# Mutating a minibinder against a cyanobacterial hemerythrin domain

The target is a hemerythrin domain-containing protein from Cyanobacteriota, possibly one domain of it.

Target sequence: MLAAEHRSIEQRIDALEAANHAVEAERRFRELYRILFLHHYGETLVFYPSMREYEQTAVYLETVEEEHSTTMVLLEQMRQLSPVDPTFQARLDELKELIMGHIEEEENEIFAAVRTCMDEQELRQLAQEFKSIQIKTAPKIEARIKDLNP

Starting binder sequence: MRKGLTKAELEELKEYLLRKLDYLLFGIDDEGVQLGPPDITPERLAMVKEVVKEYSEVAAAIRKLNQ

The two are predicted to dock like this:
């Protein structure tokens, strides 16, 4: 579910940090961009709207929505830079800190709150909608990560 | 309020709102043609947030119809 995507995101951030060559870093950034964009877009369109309907989960929305906005800005800035540019590395450090804090909040606080107010049927429906949105969105992201002229 | 909308009408509105997001985020027009991805400016992000808010209201209404 979402925790598995969080592990994959963490692994891709680490892989990008470890890249030794610009071409390899670009490929790893494209993978990170794809999974992170899809993950946050699915959360934004599917999970966060349902969280707004319950007091137990609505309290987290201002923070997580701001984190998603900042993530989008950082990804956009990084997409326009060479991975060997010091500015790219600075943005990656900011992104990593932001994403790790976001994941920690979701896994340690938000998921528990969701379970207090959403039943199995609602969660199953949300999971289906999340997957559907990601499948529909995946091909659309490719235009954003294509880099013909930096 | 959206009283009186059927599930089918709500699904159509949801799809319309997704097409607006396709345009704002991915540069895909109403006919599905890729126009090239736009820069994500603060103005564009604000427009996205407004569409997402409306989308979330429609999605919630559909879920209530399903129970």
């Amino acid at each position: 579910m979402l925790a598995a995507e969080h592990r994959s995101i963490e692994q891709r951030i680490d892989a990008l940090e470890a890249a030794n060559h610009a071409v390899e870093a670009e490929r790893r950034f494209r993978e990170l961009y794809r999974i992170l964009f899809l993950h946050h877009y699915g959360e934004t369109l599917v999970f966060y709207p349902s969280m707004r309907e319950y007091e137990q989960t609505a309290v987290y929305l201002e923070t997580v929505e701001e984190e998603h906005s900042t993530t989008m800005v950082l990804l956009e800035q990084m997409r326009q830079l060479s991975p060997v540019d010091p500015t790219f590395q600075a943005r990656l450090d900011e992104l990593k800190e932001l994403i790790m804090g976001h994941i920690e909040e979701e896994e340690n606080e938000i998921f528990a709150a969701v379970r207090t107010c959403m039943d199995e049927q609602e969660l199953r429906q949300l999971a289906q909608e999340f997957k559907s949105i990601q499948i529909k969105t995946a091909p659309k992201i490719e235009a954003r990560i294509k880099d013909l002229n930096p | 309020m959206r009283k009186g909308l059927t599930k089918a009408e709500l699904e159509e509105l949801k799809e319309y709102l997704l097409r607006k997001l396709d345009y704002l985020l991915f540069g895909i027009d109403d006919e599905g043609v890729q126009l090239g991805p736009p820069d994500i400016t603060p103005e564009r992000l604000a427009m996205v947030k407004e569409v997402v808010k409306e989308y979330s209201e429609v999605a919630a209404a559909i879920r209530k119809l399903n129970q």

Every structure and outcome here was computed rather than measured, with binding predicted from how a model scored the interface.

## Design 1: Leu18Pro and Asn66Ile

Mutating the binder with Leu18Pro and Asn66Ile gave a predicted loss against the reference, meaning the best design so far, here the starting sequence. Leu18, in the binder's first helix, had only grazed target Leu45, and Asn66, in its second, had no consistent partner. The model could not place the mutant with confidence. Proline interrupts helical hydrogen bonding and is the likelier cause, although the mutations were not separated.

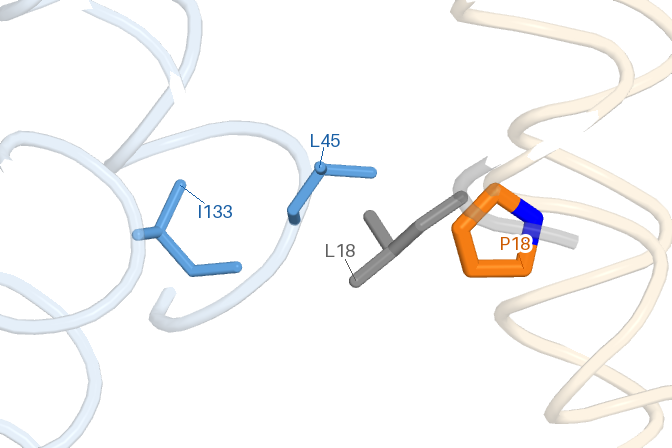
Leu18Pro near target Leu45 and Ile133, with the old side chain gray, the new one orange and target residues blue. Dashes in these pictures mark polar contacts in a single prediction; only those that persist from model to model count as bonds in the text.

## Design 2: Phe26Ala and Ile40Phe

Phe26Ala with Ile40Phe was far inferior by the score. Phe26, in the first helix, had nestled against target Phe37, Thr137, Lys140, Ile141 and Arg144, while Ile40, in the loop between the binder's helices, lay on target Glu76 and Arg144. No reliable binding arrangement emerged. Alanine probably left the first site underfilled, and a rigid ring may have fitted the second poorly.

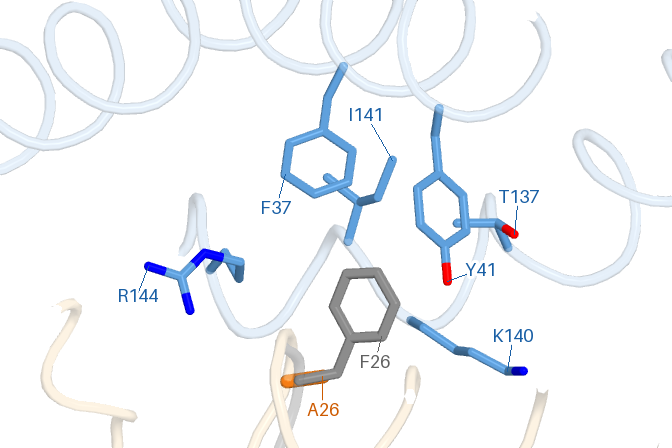
Phe26Ala laid onto the earlier design's pose, among target Phe37, Tyr41, Thr137, Lys140, Ile141 and Arg144.

## Design 3: Phe26Gln and Ala60Phe

A predicted loss followed Phe26Gln and Ala60Phe. The model was again unsure where the binder sat. Glutamine has more reach than alanine, but its polar amide plausibly suited the surroundings of target Phe37 and Ile141 badly. Ala60, in the second helix, had only brushed target Glu53, and a large ring there could also have interfered.

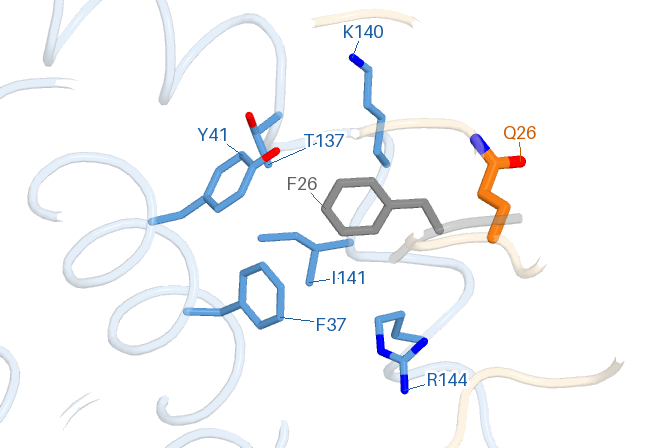
Phe26Gln laid onto the earlier design's pose, with target Phe37, Tyr41, Thr137, Lys140, Ile141 and Arg144.

## Design 4: Leu25Gln and Ile40Ala

The design carrying Leu25Gln and Ile40Ala was inferior by the score. Leu25, in the first helix, had rested on target Tyr41 and hydrogen bonded through its backbone to Arg144. Glutamine only skimmed those residues and Met72, and Ala40 held no lasting contact. The binder's Pro37 also left target Ala143 and Arg144, and Pro38 lost its backbone bond to Arg144. Removing two large nonpolar side chains seems to have loosened the whole loop.

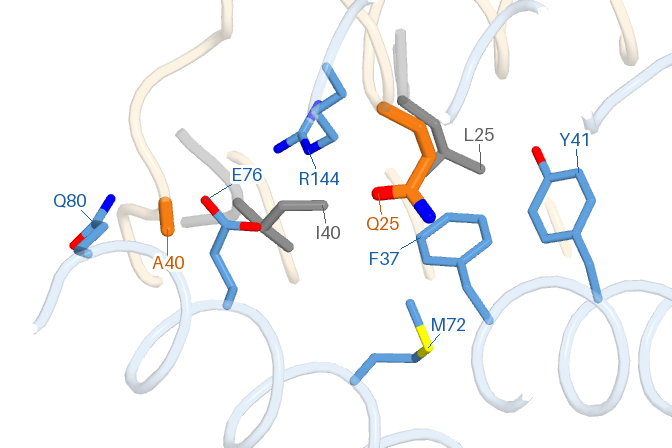
Leu25Gln and Ile40Ala with target Phe37, Tyr41, Met72, Glu76, Gln80 and Arg144.

## Design 5: Glu15Asp and Ile40Asn

Glu15Asp and Ile40Asn produced a predicted loss. In the first helix, the shorter Asp15 gave up a marginal contact with target Lys136. Asn40 lay against target Gln77 instead of Glu76 and Arg144, and the binder shifted. Its Leu18 and Asp22 gained contacts with target Tyr41, but Leu25 lost its bond to Arg144, Phe26 left Thr137 and Pro37 left Ala143. A polar residue at position 40 may have been a poorer anchor.

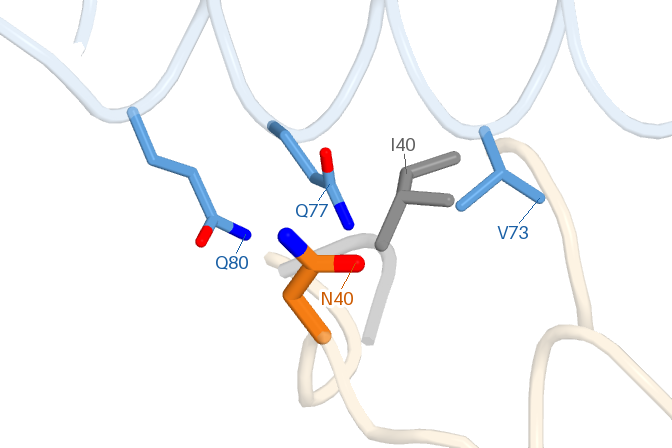
Ile40Asn with the old binder laid onto the new pose, near target Val73, Gln77 and Gln80.

## Design 6: Pro38Ser and Arg63Glu

With Pro38Ser and Arg63Glu, the binder was inferior by the score. Pro38 had offered its backbone to target Arg144, and Arg63, late in the second helix, had touched target Leu126. The new complex was too uncertain to yield contacts. Serine may have made the loop more flexible, or glutamate may have been repelled by nearby target Glu53 and Glu122.

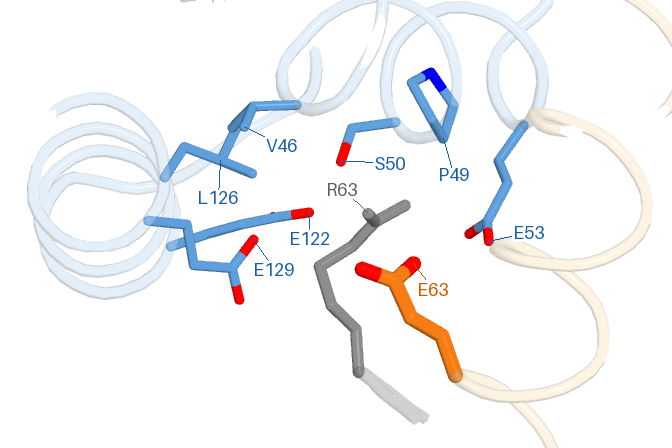
Arg63Glu with target Val46, Pro49, Ser50, Glu53, Glu122, Leu126 and Glu129.

## Design 7: Ala60Ser and Arg63Met

Ala60Ser and Arg63Met left the score essentially unchanged, so the reference stayed. Ser60 hydrogen bonded to target Glu53 and the backbone of Pro49, while Met63 lay on Ser50 rather than Leu126. New hydrogen bonds need not help, since polar groups must give up bonds to water to form them. A positive charge at position 63 appeared dispensable.

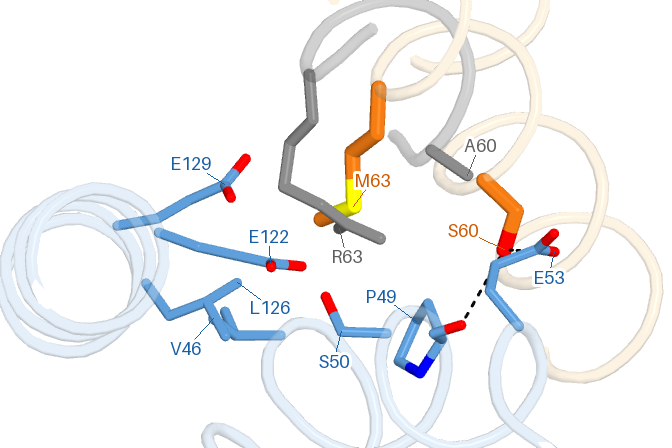
Arg63Met and Ala60Ser with target Val46, Pro49, Ser50, Glu53, Glu122, Leu126 and Glu129.

## Design 8: Gln34Asp and Ile40Leu

Gln34Asp together with Ile40Leu scored about level with the reference and was set aside. Loop position 34 remained at the fringe of target Ala143. Leucine, the same size as isoleucine and similarly nonpolar, preserved the packing on target Glu76 and Arg144. In the second helix, binder Leu45 reached target Val73 and Lys49 formed a salt bridge with Glu66, without a net benefit.

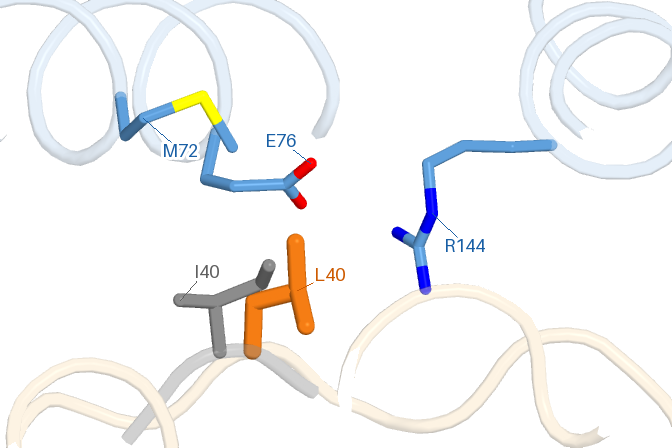
Ile40Leu beside target Met72, Glu76 and Arg144.

## Design 9: Asp22Ser and Ile28Trp

The outcome of Asp22Ser and Ile28Trp was a predicted loss. Both original residues had met target Lys140, Asp22 through a salt bridge from the first helix and Ile28 through packing from the loop. The model found no convincing placement for the mutant. Serine removed the complementary charge and tryptophan added considerable bulk, and either could have been responsible.

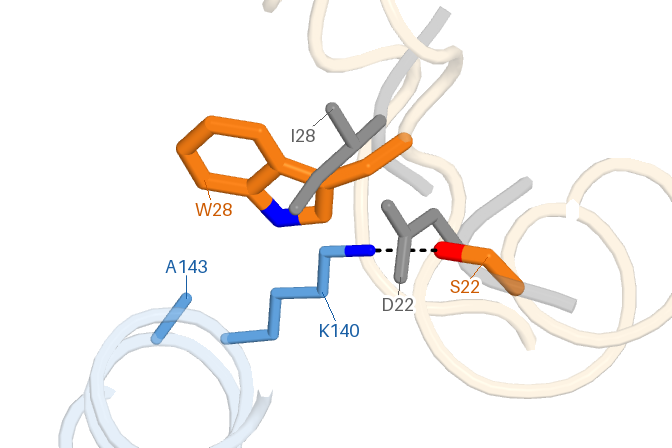
Ile28Trp and Asp22Ser near target Lys140 and Ala143.

## Design 10: Gln34Lys and Pro37Glu

Neither a predicted gain nor a loss came from Gln34Lys and Pro37Glu. Lys34 made only glancing contact with target Lys140. Glu37 formed a salt bridge with target Arg144 but no longer covered Ala143, and binder Pro38 lost its backbone bond to Arg144. The loop apparently traded one hold on this arginine for another.

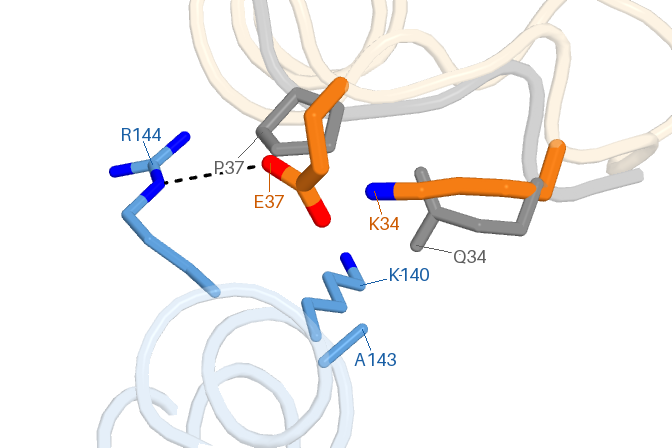
Pro37Glu and Gln34Lys with target Lys140, Ala143 and Arg144.

## Design 11: Pro38Trp and Asp39Trp

Introducing Pro38Trp and Asp39Trp made little difference to the score. Trp38 kept the backbone bond to target Arg144 and added one to Arg79, so proline was not essential for it. Trp39 removed a negative charge near target Glu76 and leaned on Arg79 and Gln80. Binder Leu25 reached target Phe37, but Pro37 came away from Ala143 and Arg144, perhaps cancelling any benefit.

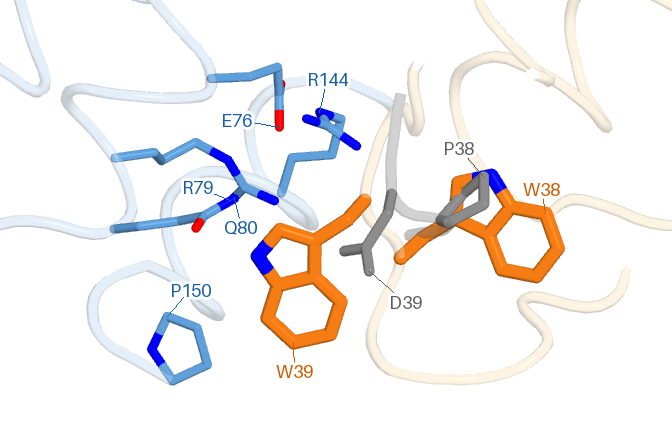
Asp39Trp and Pro38Trp with target Glu76, Arg79, Gln80, Arg144 and Pro150.

## Design 12: Ile40Val and Tyr55Asn

Ile40Val combined with Tyr55Asn was inferior by the score. Valine shortened the side chain that had reached target Glu76 and Arg144, and asparagine removed a second-helix ring that had covered target Leu45. The binder's position became uncertain. Both mutations reduced the nonpolar surface available for burial, a reasonable explanation that does not say which mattered more.

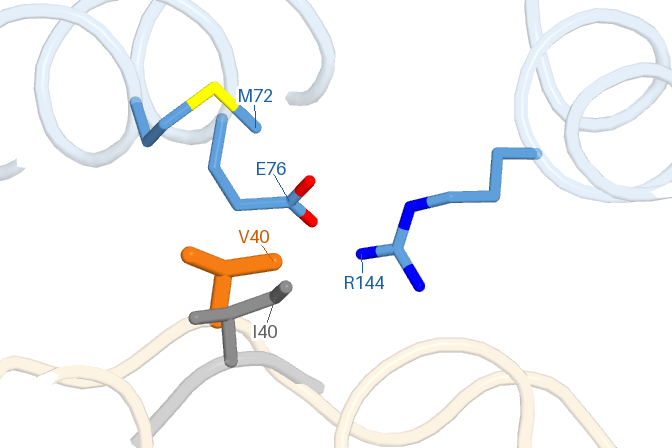
Ile40Val near target Met72, Glu76 and Arg144.

## Design 13: Phe26Met and Ile28Val

The score held roughly steady with Phe26Met and Ile28Val. Met26 retained target Thr137, Lys140 and Ile141 and touched Tyr41, though it gave up Phe37 and Arg144. Val28 still rested on target Lys140. Alongside the alanine and glutamine designs, this suggested that position 26 needed nonpolar bulk more than an aromatic ring. The starting sequence remained the reference.

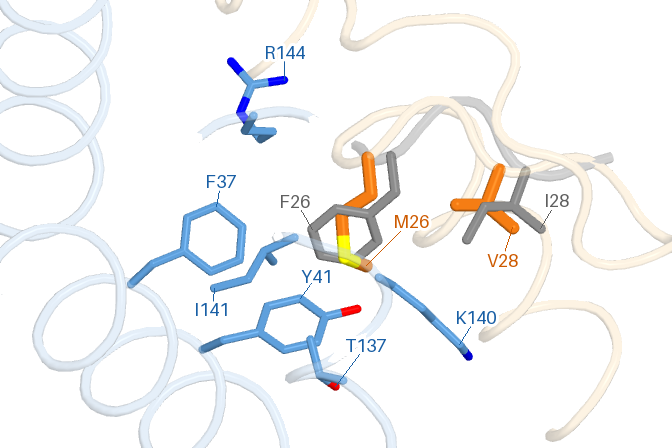
Phe26Met and Ile28Val with target Phe37, Tyr41, Thr137, Lys140, Ile141 and Arg144.

## Design 14: Ile40Leu and Val52Tyr

Ile40Leu paired with Val52Tyr brought a predicted gain, and both were carried into a new reference. Val52, in the second helix, had touched only target Thr44, whereas tyrosine spread across Tyr41, Thr44 and Leu45. Leu40 kept its packing and added a backbone hydrogen bond to target Glu76. Binder Leu25 also reached target Phe37, and binder Leu45 reached Val73.

Because Ile40Leu had been neutral alongside Gln34Asp, the tyrosine was the likelier contributor, though it was never tried alone. Its broad ring probably covered a largely nonpolar patch that valine was too short to span.

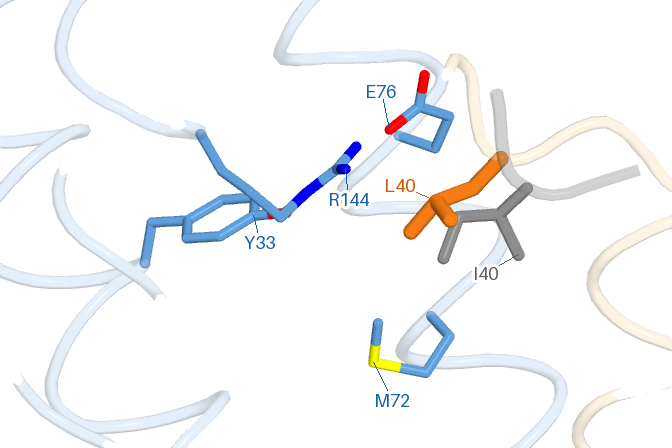
Ile40Leu with target Tyr33, Met72, Glu76 and Arg144.

## Design 15: Ser56Glu and Glu57Lys

Adding Ser56Glu and Glu57Lys made a design superior by the score, which became the reference. In the second helix, Ser56 had touched target Pro49 and hydrogen bonded to Arg52. Glu56 formed a salt bridge with that arginine and packed against it and Tyr48. Position 57, previously without a regular partner, now also lay against target Arg52.

The salt bridge may have outweighed the drawbacks: Glu56 was near the like charge of target Glu65, Lys57 was near that of Arg52, and Leu40 lost its backbone bond to Glu76.

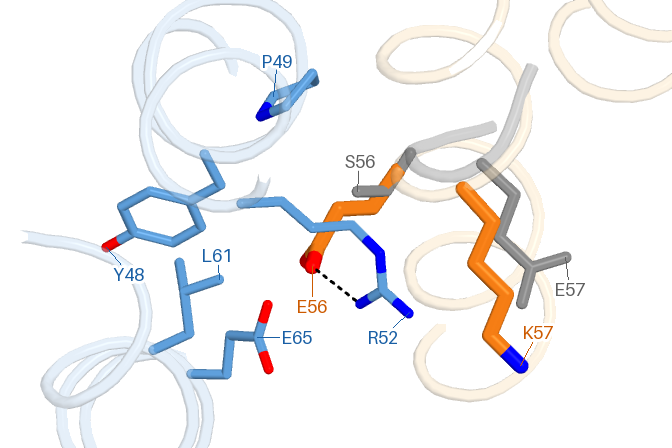
Ser56Glu and Glu57Lys with target Tyr48, Pro49, Arg52, Leu61 and Glu65.

## Design 16: Pro37Met and Gln67His

Pro37Met and Gln67His were neutral by the score and were not kept. Met37 preserved proline's contacts with target Ala143 and Arg144 and extended to Asp147, while binder Phe26 regained contact with Arg144. At the binder's C-terminus, histidine hydrogen bonded to target Glu53 just as glutamine had. Both largely repeated what was already there, which may explain the result.

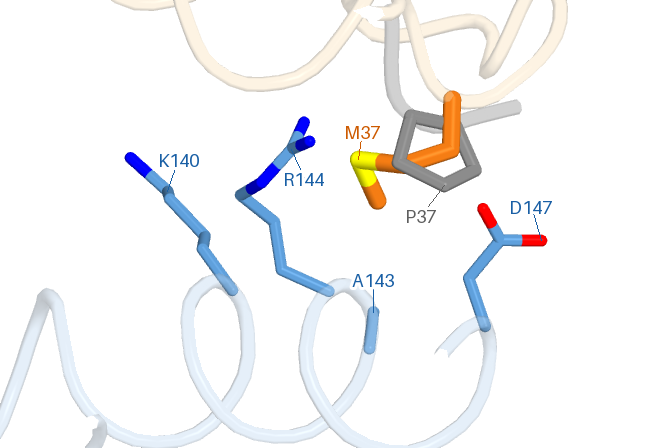
Pro37Met with target Lys140, Ala143, Arg144 and Asp147.

## Design 17: Leu5Met and Arg63Tyr

Leu5Met and Arg63Tyr yielded a predicted gain and passed into the reference. Position 5, in the N-terminal loop, had no stable target contact before or after. Arg63 had by now been forming salt bridges with target Glu53 and Glu122. Tyrosine gave these up, but packed on Ser50, Glu53 and Tyr54 and hydrogen bonded to Tyr54 and Glu122. Binder Lys64 also met target Glu53, Glu56 moved from Tyr48 to Pro49, and Leu40 recovered its bond to Glu76.

The contacts pointed to Tyr63, without excluding an indirect effect of Met5. A ring tipped with a hydroxyl seemed to suit this site, offering both packing and hydrogen bonds.

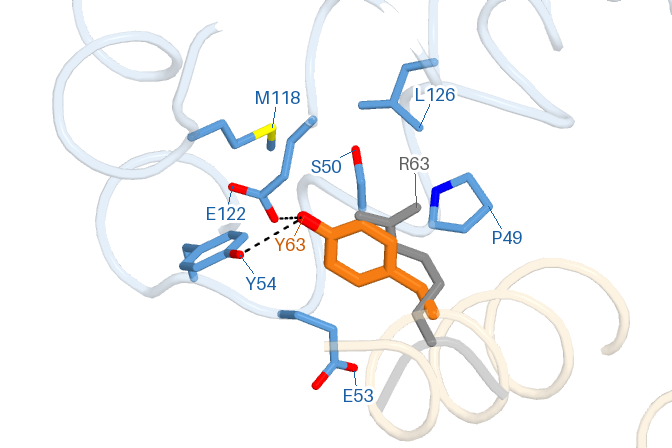
Arg63Tyr with target Pro49, Ser50, Glu53, Tyr54, Met118, Glu122 and Leu126.

## Design 18: Pro37Asp and Ala60Val

A large predicted loss came with Pro37Asp and Ala60Val. Asp37 formed salt bridges with target Arg79 and Arg144 but left Ala143. Meanwhile, binder Asp39 lost its own bridge to Arg79, and Leu40 its bond to Glu76. Ala60 had sat against target Pro49, Arg52 and Glu53; valine lost Arg52, and neighbouring Tyr63 left Ser50.

Glutamate had been tolerated at position 37 in the starting binder, so negative charge alone was an unlikely cause. Branched valine may have crowded the helix contact, but these modest changes did not fully explain so large a drop.

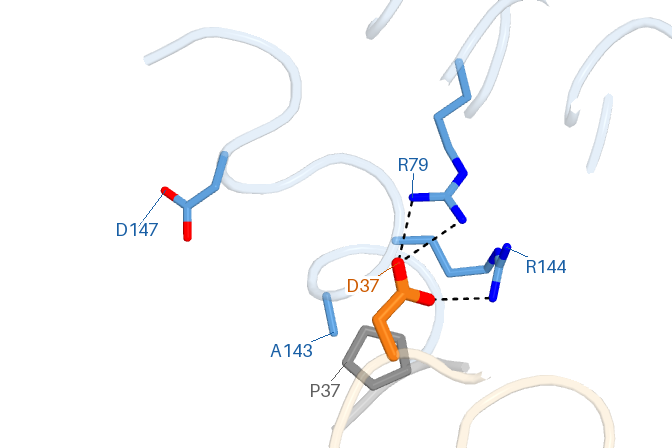
Pro37Asp with target Arg79, Ala143, Arg144 and Asp147.

## Design 19: Asp29Ser and Pro37Met

Asp29Ser with Pro37Met roughly matched the reference by the score and did not replace it. Loop position 29 had no persistent partner in either form, and Met37 covered target Ala143 and Arg144 as proline had. Binder Asp39 was no longer close to the like charge of target Glu76, but Leu40 lost its backbone bond there, possibly an even exchange.

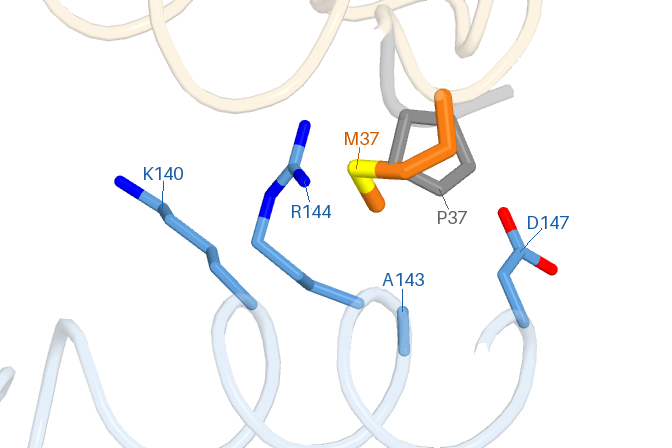
Pro37Met beside target Lys140, Ala143, Arg144 and Asp147.

## What the predictions favor for this target

Design 17 was the best overall, carrying Leu5Met, Ile40Leu, Val52Tyr, Ser56Glu, Glu57Lys and Arg63Tyr. It was far superior to the start by the score, and its interface was predicted with confidence.

Final binder sequence: MRKGMTKAELEELKEYLLRKLDYLLFGIDDEGVQLGPPDLTPERLAMVKEVYKEYEKVAAAIYKLNQ

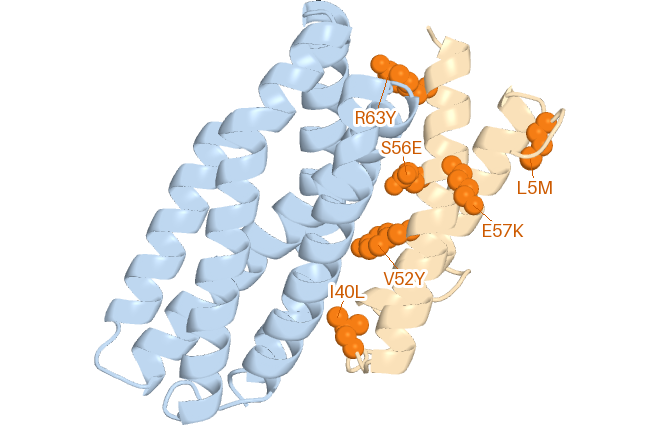
The final complex, with the target pale blue, the binder pale orange and side chains that differ from the start as orange spheres.

Since mutations came in pairs, preferences at single positions remain inferences. In the binder's first helix, the predictions favor keeping Leu21, Leu25 and a large nonpolar residue at 26 against the target surface around Phe37 and Tyr41, with Asp22 and a modest aliphatic residue at 28 meeting Lys140. In the loop, they favor leucine or isoleucine at 40, against target Glu76 and Arg144. Positions 34 and 37 to 39 accepted several substitutions without a predicted gain.

The second helix seemed to offer the most room for improvement. There the predictions favor Tyr52 and Tyr55 over the patch around target Leu45, glutamate at 56 facing Arg52, a small residue at 60, and tyrosine at 63 reaching Tyr54 and Glu122.

They argue against proline within the first helix, small or polar replacements at 25, 26, 40 and 55, added bulk at 28 and 60, and a negative charge at 63. Extra salt bridges and hydrogen bonds did not reliably help, and the predictions favor adding them where the surrounding packing stays intact.